Substitutions in an antibody Fv against limonene-1,2-epoxide hydrolase

The target is limonene-1,2-epoxide hydrolase from Pseudomonadota: MSLIEAFNANDLDAITDHFTDTSVYHNIPMEAVTGAAAIREALNGFLGMSTAIDWVLVHIAEGEDGAVLTERVDRFEINGKWLELPVMGTFEVSGGKIQAWRDYFDLNQFQSQLA

The starting Fv is: VH: QVQLVQSGAEVKKTGSSVKVSCKASGYDIDSTKMHWVRQAPGQALEWMGHFRFRKDEAKYNDKFKGRVTLTVDRSMSTAYMELSSLRSEDTAMYYCKTTYNNIDYWGQGTMVTVSS VL: DIVMTQSPDSLAVSLGERATINCKSSQSLLDYFVELDALTWYQQKPGQPPKLLIYWASIRASGVPDRFSGSGSGTDFTLTISSLQAEDVAVYYCQNMKGPPYTFGQGTKVEIK

Structure prediction before any mutation:
């Protein structure tokens, strides 16, 4: 849960603390990013544009193998306008750290809100 | 109507400081950032830094590190850019700028002339 | 810091002809979250503040004529004026919006031939 709180606080250091040098972050429409440092860099651009972040957890479940499955609406305030992204995300957690994070979403739906 | 109104032209001596104001109106300033951009006569645009109102946080271009201070007065909806240790090459037009609902709004510009 | 390099420095084009301005960044401007390039184009006429033309590399700002278009991705970007008009005489700047710092190109002056 603390990852969503870190995003809602727009706290890049707190967000980065959830990952290790082998963690894989994958927005499915893009290429995967490996390692806490690279993940921090990937997140820094868009978080830097946001003036507020409000990620809303809709549903959460745990799979048979211990994976955490989420349905979210990730909301971002950019240039005075709130954008919303419906997302299905999967988290593989080990040792209190995220080892793999995959987010599934409609990229065109998100991009069209930037216009 | 979103509007950014800057303070008037300044003539300063080398070694002194200048503080340019930018009064914002017609929108929620906490939902945006205020950027400061300068342009020396006949030269390219140069980004100086920005201020995030909601986070009360400034970020600076390292070129100006130590000489630029960005502040706000939230009660007056006014952003300030202070440039210290002025040099002749700091002679420029100084702009504040924000983006709101995908529209760019620029202040009218403040000419700062630095002479020895 | 991301360095933005424009070419050419100046360009003379006949009325009604196509003007093409190039902008190259020293690093990719692709944003991971939105998979769009954080690149803006500005038009500036003498004595005026810059006017936003294009954002996210290809999205035309409100009120900008459709003869202006932006293209490119990654590190190579192009502003095209499909049919140059007299009012298009200006200096054009690209700006990196991936930053900070949000650096500008050196500008391209467009004139009528």
């Amino acid at each position: 849960m603390s990852l969503i709180e870190a995003f809602n606080a727009n706290d890049l250091d707190a967000i980065t603390d959830h990952f290790t040098d082998t963690s894989v972050y994958h927005n499915i429409p893009m290429e995967a990013v490996t390692g806490a440092a690279a993940i921090r860099e990937a997140l820094n651009g868009f978080l830097g544009m946001s003036t507020a972040i409000d990620w809303v957890l809709v549903h959460i479940a745990e799979g048979e193998d211990g994976a955490v499955l989420t349905e979210r609406v990730d909301r971002f305030e950019i240039n005075g306008k709130w954008l919303e992204l419906p997302v299905m995300g999967t988290f593989e957690v080990s040792g209190g750290k995220i080892q793999a994070w995959r987010d599934y979403f409609d990229l065109n739906q998100f991009q069209s809100q930037l216009a | 109507q979103v509007q950014l109104v800057q303070s008037g032209a300044e003539v300063k001596k080398t070694g002194s400081s200048v503080k340019v104001s930018c009064k914002a109106s017609g929108y929620d300033i906490d939902s945006t950032k205020m950027h400061w951009v300068r342009q020396a006569p006949g030269q390219a645009l140069e980004w100086m830094g920005h201020f995030r109102f909601r986070k009360d946080e400034a970020k600076y271009n390292d070129k100006f590190k130590g000489r630029v201070t960005l502040t706000v007065d939230r009660s007056m909806s006014t952003a300030y850019m202070e440039l210290s240790s002025l040099r002749s090459e700091d002679t420029a037009m100084y702009y504040c700028k924000t983006t709101y609902n995908n529209i760019d709004y620029w202040g009218q510009g403040t000419m700062v002339t630095v002479s020895s | 810091d991301i360095v933005m390099t424009q070419s050419p420095d100046s360009l003379a084009v006949s009325l009604g002809e196509r003007a093409t301005i190039n902008c190259k960044s020293s690093q990719s401007l692709l944003d991971y979250f939105v998979e769009l390039d954080a690149l803006t184009w500005y038009q500036q006429k003498p004595g005026q503040p810059p006017k936003l033309l294009i954002y996210w590399a290809s999205i035309r700002a409100s009120g900008v004529p459709d003869r202006f278009s932006g293209s490119g991705s990654g590190t190579d970007f192009t502003l095209t004026i499909s049919s140059l008009q007299a009012e298009d005489v200006a200096v054009y700047y690209c700006q990196n919006m991936k930053g900070p710092p949000y650096t500008f190109g050196q500008g391209t002056k467009v004139e009528i031939k």

All structures and binding effects here come from computation, not measurement. H: and L: mark the binder's heavy and light chains, unprefixed residues belong to the target, and numbering is sequential along each chain.

CDR-L1 lies against a largely hydrophobic patch that includes M30, L43, F46, F76 and F110, while CDR-L2 covers M49 and the C-terminal L114 and A115. The heavy chain meets a more polar surface, with hydrogen bonds to the backbone of G48, T51, N79 and G80 and a salt bridge to E77. Each trial modifies the template, the best design so far.

Trial 1. Following H:R54K, L:F33L and L:L36Y, the target is predicted to be bound about as well as by the template, which stays. The lysine keeps the salt bridge to E77 but drops the hydrogen bond to the T51 backbone. L:L33 holds F46 and lets go of L43 and F76, while L:Y36 reaches L114 as well as Q111. The losses may be minor, or offset by that gain.

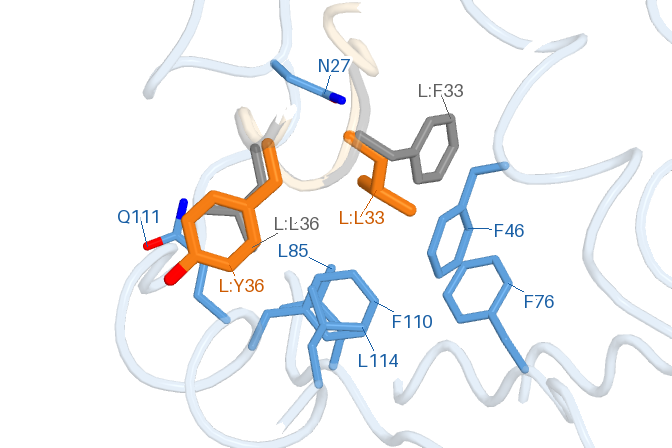
L:F33L and L:L36Y near F46, F76, Q111 and L114, with old side chains gray, new ones orange and target residues blue. In every panel, a dashed line is a polar contact in that particular model; the text counts only contacts that most of the models share.

Trial 2. With L:Y32N and L:F33Q, predicted affinity falls sharply. The tyrosine lies across Y25, N27, M30, V33 and A42 and hydrogen-bonds to the backbone of N27 and E31, whereas asparagine only grazes M30. L:Q33 keeps F46 but trades L43 and F76 for a hydrogen bond to Y25, and L:D31 loses its bond to the F46 backbone. Polar amides probably replace too little of the rings' combined packing.

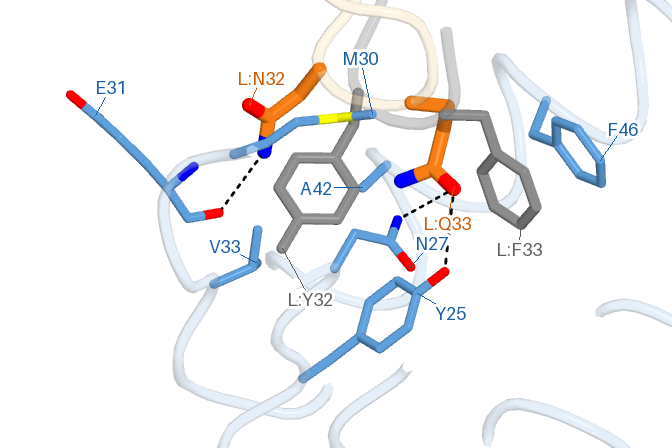
L:Y32N and L:F33Q with Y25, N27, M30 and F46.

Trial 3. Given H:N102Y and L:Y55P, the variant is expected to roughly equal the template and is not kept. H:N102 hydrogen-bonds to the A115 backbone; the larger tyrosine bonds to the Q113 backbone instead and rests against K81 and Q113 through A115. Proline at framework position L:55 gives up A115, so contact with the C-terminus shifts toward the heavy chain.

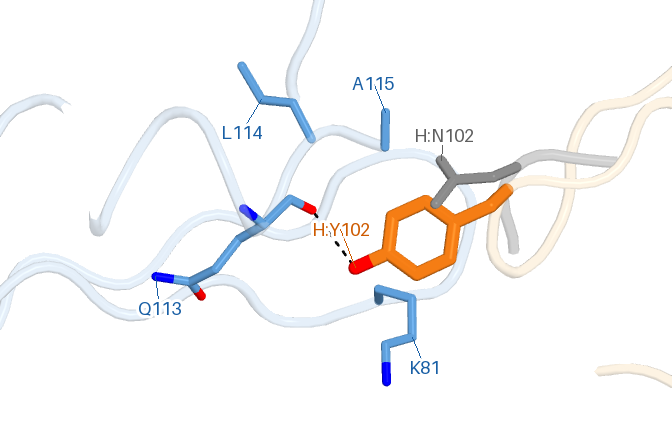
H:N102Y beside K81, Q113, L114 and A115.

Trial 4. Once H:N102L and L:F33P are made, the modelled interaction is severely undermined. Leucine cannot make the asparagine's hydrogen bond to A115 and only brushes the surface. Proline touches M30 and F46 but leaves L43 and F76, and may also constrain the loop. New contacts from H:K33 to T51 and L:Y32 to N27 do not compensate.

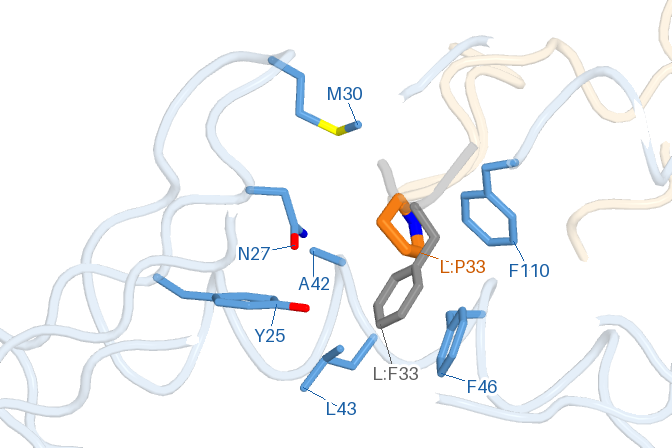
L:F33P among M30, L43 and F46.

Trial 5. H:T99Y and L:Y32I on the binder take predicted binding below the template's. Either residue at H:99 sits against N79, and H:K33 picks up T51. Isoleucine at L:32, with neither the ring's reach nor its hydroxyl, retains only A42. That looks the likelier cause, although the substitutions are not separated.

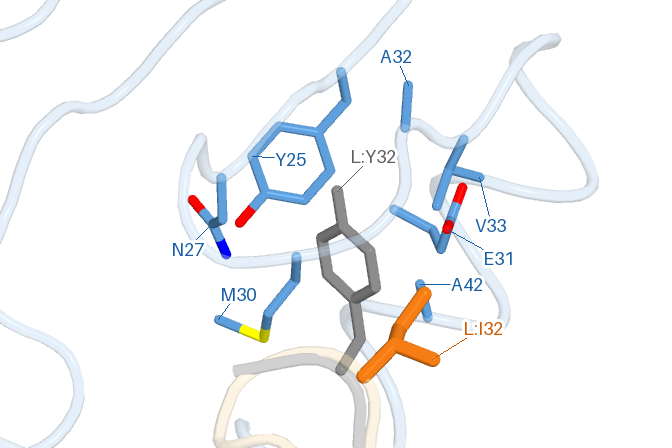
L:Y32I facing Y25, N27, E31 and A42.

Trial 6. The substitutions are H:N101D and L:E35N, and computed affinity improves. The aspartate preserves the main-chain hydrogen bond with N79 and adds contact with K81, whose positive charge suits it. L:N35, like the glutamate, lies against M30 and L107 and bonds through its backbone to Q111, but brings no charge to those nonpolar side chains. Either change could explain the gain, and both enter the template.

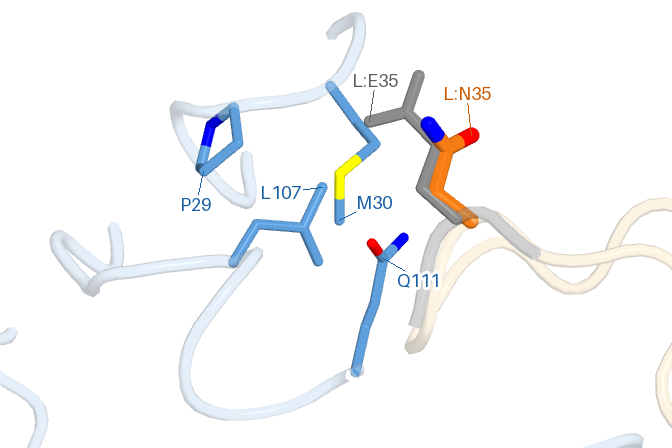
L:E35N with M30, L107 and Q111.

Trial 7. Following H:S31R and H:K33I, predicted binding is about level, and the template stands. Arginine retains the serine's contacts and adds a salt bridge to E77 and a hydrogen bond to the G80 backbone. Isoleucine rests on M49 and T51, as the lysine now does, but cannot bond to G48; H:R52 meanwhile gains the S50 backbone. The new polar contacts may do little more than repay their desolvation.

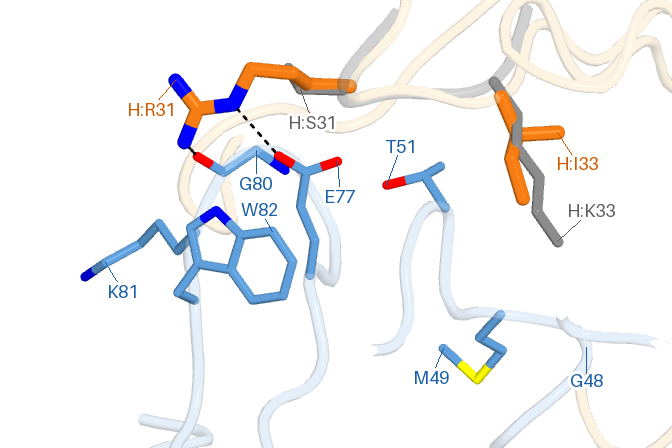
H:S31R and H:K33I near G48, M49, T51, E77 and G80.

Trial 8. With L:Y32Q, L:I59W and L:M97N, affinity is predicted to stay about where it is, so none is kept. Glutamine preserves only A42 of the tyrosine's footprint, and L:N35 slips off L107. The tryptophan, however, extends from A115 onto Q111 and L114, and H:N102 gains a hydrogen bond to N79. Neither residue at L:97 engages the target consistently. Perhaps the gains compensate, or glutamine is simply tolerated at L:32.

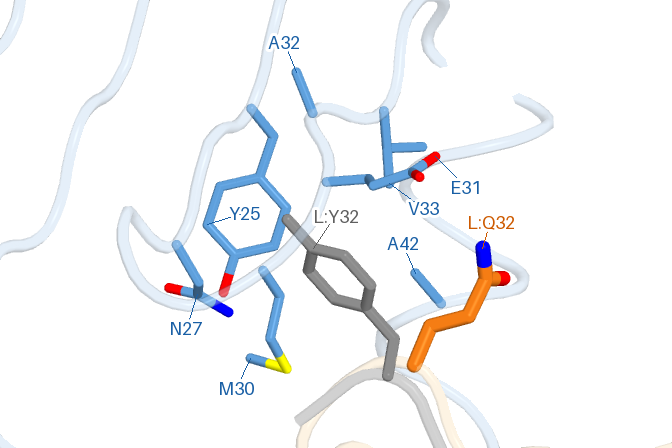
L:Y32Q opposite Y25, N27, M30 and A42.

Trial 9. Given H:K33W and L:F33Y, the variant is expected to match the template, which is retained. Tryptophan still hydrogen-bonds to the G48 backbone but leaves M49 and T51, while H:R52 shifts its bond from G48 to S50. L:Y33 meets L43, F46, F76 and F110 just as the template's phenylalanine does, so this pocket seems to accommodate a hydroxyl.

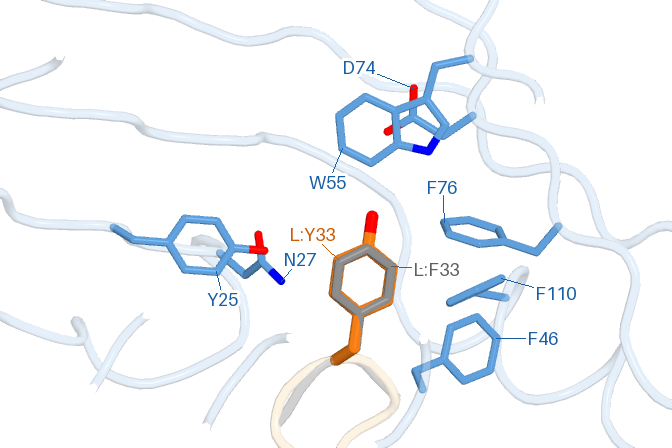
L:F33Y among F46, F76 and F110.

Trial 10. Once L:F33L and L:Y55F are made, the modelled interaction is essentially preserved, and the template is unchanged. Leucine misses F110 but this time reaches L43, F46 and F76, suggesting that the pocket does not require an aromatic ring. Either ring at L:55 merely skims L114 and A115. L:N35 loses its backbone bond to Q111 at no evident cost.

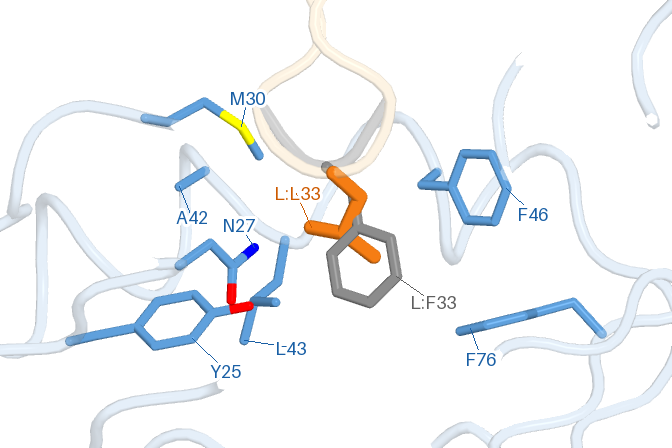
L:F33L with L43, F46 and F76.

Trial 11. L:L36E and L:G99N on the binder leave predicted binding flat, and neither is carried forward. Where leucine only leans on Q111, glutamate also hydrogen-bonds to it and touches L114, as does L:I59. L:N99, like the glycine, stays at the margin near N44. The contacts do not explain the lack of benefit.

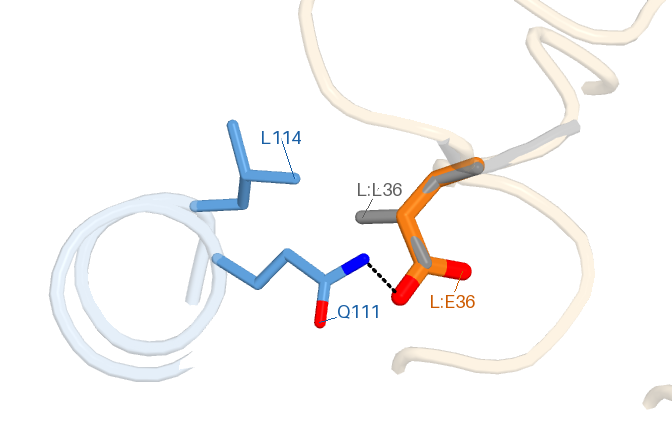
L:L36E beside Q111 and L114.

Trial 12. The substitutions are H:K33I, L:L30Y and L:F33M, and computed affinity improves. Isoleucine again keeps M49 and T51 and forfeits the G48 bond, with H:R52 gaining S50. Flexible, nonpolar methionine fits against L43, F46 and F76, though not F110, and L:Y30 grazes M30 where leucine had no stable contact. L:Y55 gains a bond to the L114 backbone as L:N35 loses its bond to Q111. These exchanges offer no clear cause, but all three substitutions join the template.

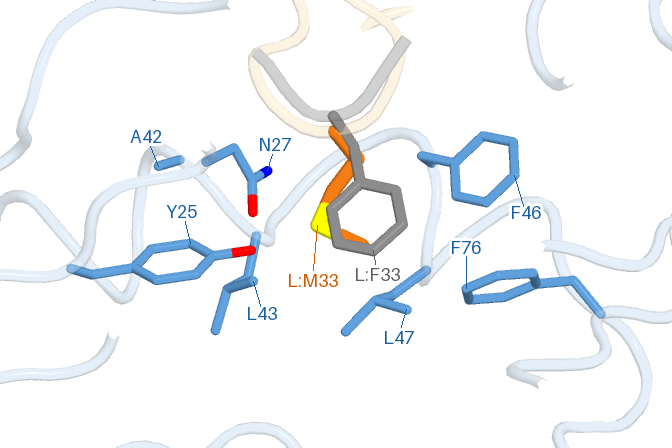
L:F33M among L43, F46, L47 and F76.

Trial 13. Following L:V34A and L:G99I, the target is predicted to be bound better than by the template, and both are adopted. Alanine keeps F46 and the backbone bond to Q111 but gives up F110 and L114; isoleucine only brushes N44 and G45. L:N35 regains its bond to Q111, H:N102 bonds to the A115 backbone, and L:Y55 trades its L114 bond for contact with A115. A smaller side chain may let the loop settle, though neither substitution is tested alone.

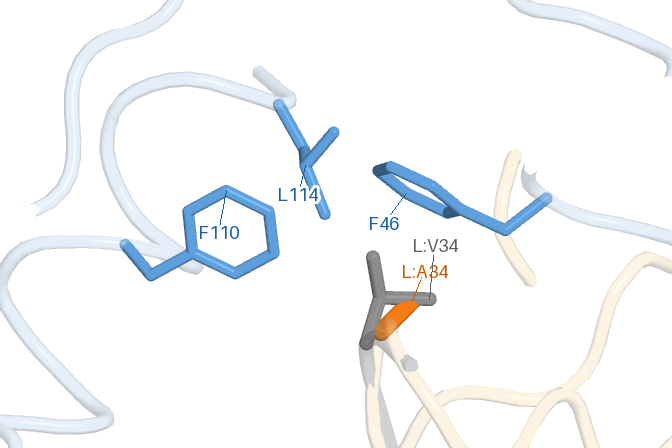
L:V34A near F46, F110 and L114.

Trial 14. With H:R52E and L:Y32D, expected affinity drops steeply. Glutamate touches T51 but cannot donate the arginine's hydrogen bonds to the G48 and S50 backbone. Aspartate retains only A42 of the tyrosine's partners. H:K55 also loses a bond to the N10 backbone, and L:L36 leaves Q111. Both carboxylates probably sit poorly near backbone carbonyls on an already acidic target.

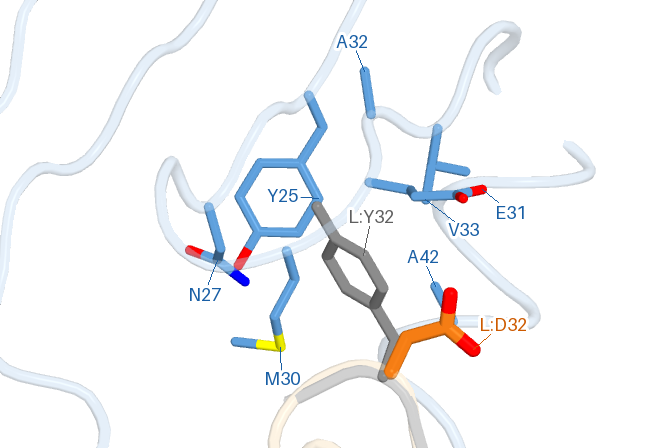
L:Y32D with N27, M30, E31 and A42.

Trial 15. Given H:R52N and L:A34T, the variant is expected to bind about as well as the template, which remains. Asparagine loses G48 but, being a donor, still bonds to the S50 backbone, and it touches T51. Threonine adds L114 to the alanine's contacts. That packing may balance the hydrogen bonds lost from H:R54 to T51, H:N102 to N79 and L:D31 to F46.

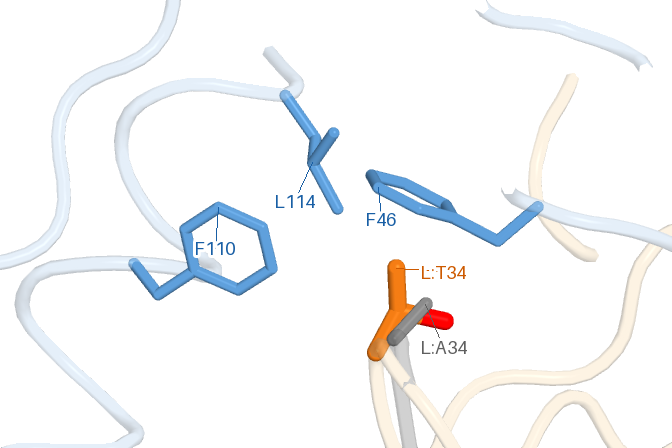
L:A34T beside F46, F110 and L114.

Trial 16. Once H:T32S and L:D31N are made, the predicted interaction is much as in the template, and neither is kept. H:T32 is by now marginal, and serine only skims T51. L:N31 stays against F46 without the aspartate's bond to its backbone, and H:S31 loses its main-chain bond with G80. Neither bond appears decisive.

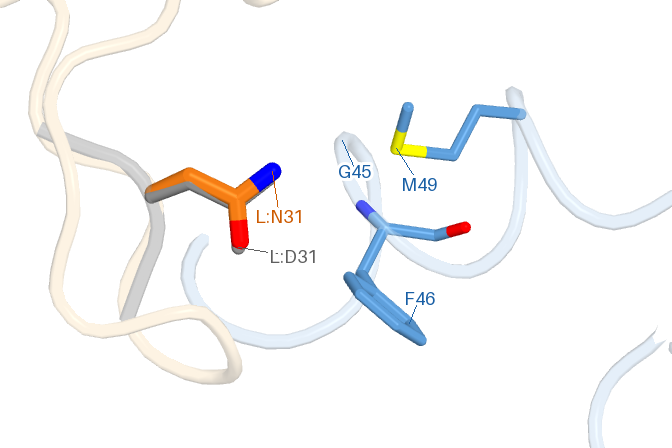
L:D31N near G45, F46 and M49.

The best design is the template from trial 13, predicted to bind far better than the start, with a confidently modelled interface. It carries H:K33I, H:N101D, L:L30Y, L:F33M, L:V34A, L:E35N and L:G99I: VH: QVQLVQSGAEVKKTGSSVKVSCKASGYDIDSTIMHWVRQAPGQALEWMGHFRFRKDEAKYNDKFKGRVTLTVDRSMSTAYMELSSLRSEDTAMYYCKTTYDNIDYWGQGTMVTVSS VL: DIVMTQSPDSLAVSLGERATINCKSSQSLYDYMANLDALTWYQQKPGQPPKLLIYWASIRASGVPDRFSGSGSGTDFTLTISSLQAEDVAVYYCQNMKIPPYTFGQGTKVEIK

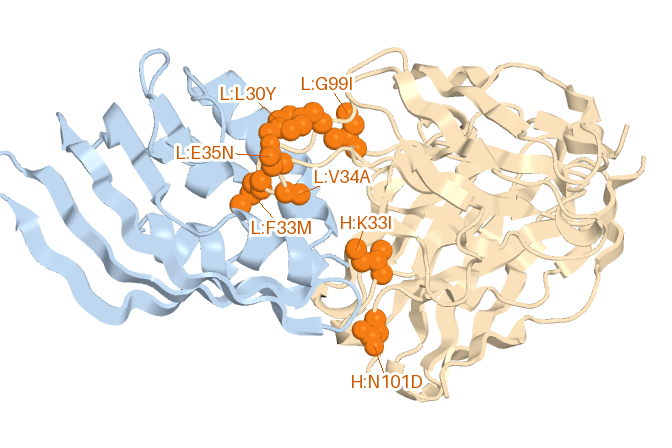
The final complex, with the target pale blue, the binder pale orange and side chains that differ from the start as orange spheres.

The predictions favor a binder that covers the hydrophobic patch with CDR-L1. Tyrosine at L:32 combines broad packing with hydrogen bonds to the N27 and E31 backbone; of its replacements, only glutamine, accompanied by L:I59W and L:M97N, holds level. L:33 suits a sizeable hydrophobic side chain against L43, F46 and F76, whether methionine, leucine or an aromatic. A small residue at L:34 and a neutral one at L:35 appear in improved designs, though always with other substitutions. L:W56, never varied, covers M49 and L114.

On the heavy chain, the models favor a hydrogen-bond donor at H:52, a positive charge at H:54 for E77, nonpolar contact from H:33 to M49 and T51, and plausibly an acid at H:101 beside K81. The changes to avoid, each seen only as a pair, are acids at H:52 and L:32, amides at both L:32 and L:33, L:F33P with H:N102L, and L:Y32I with H:T99Y. Extra contacts around Q111 through A115 do not reliably raise predicted affinity.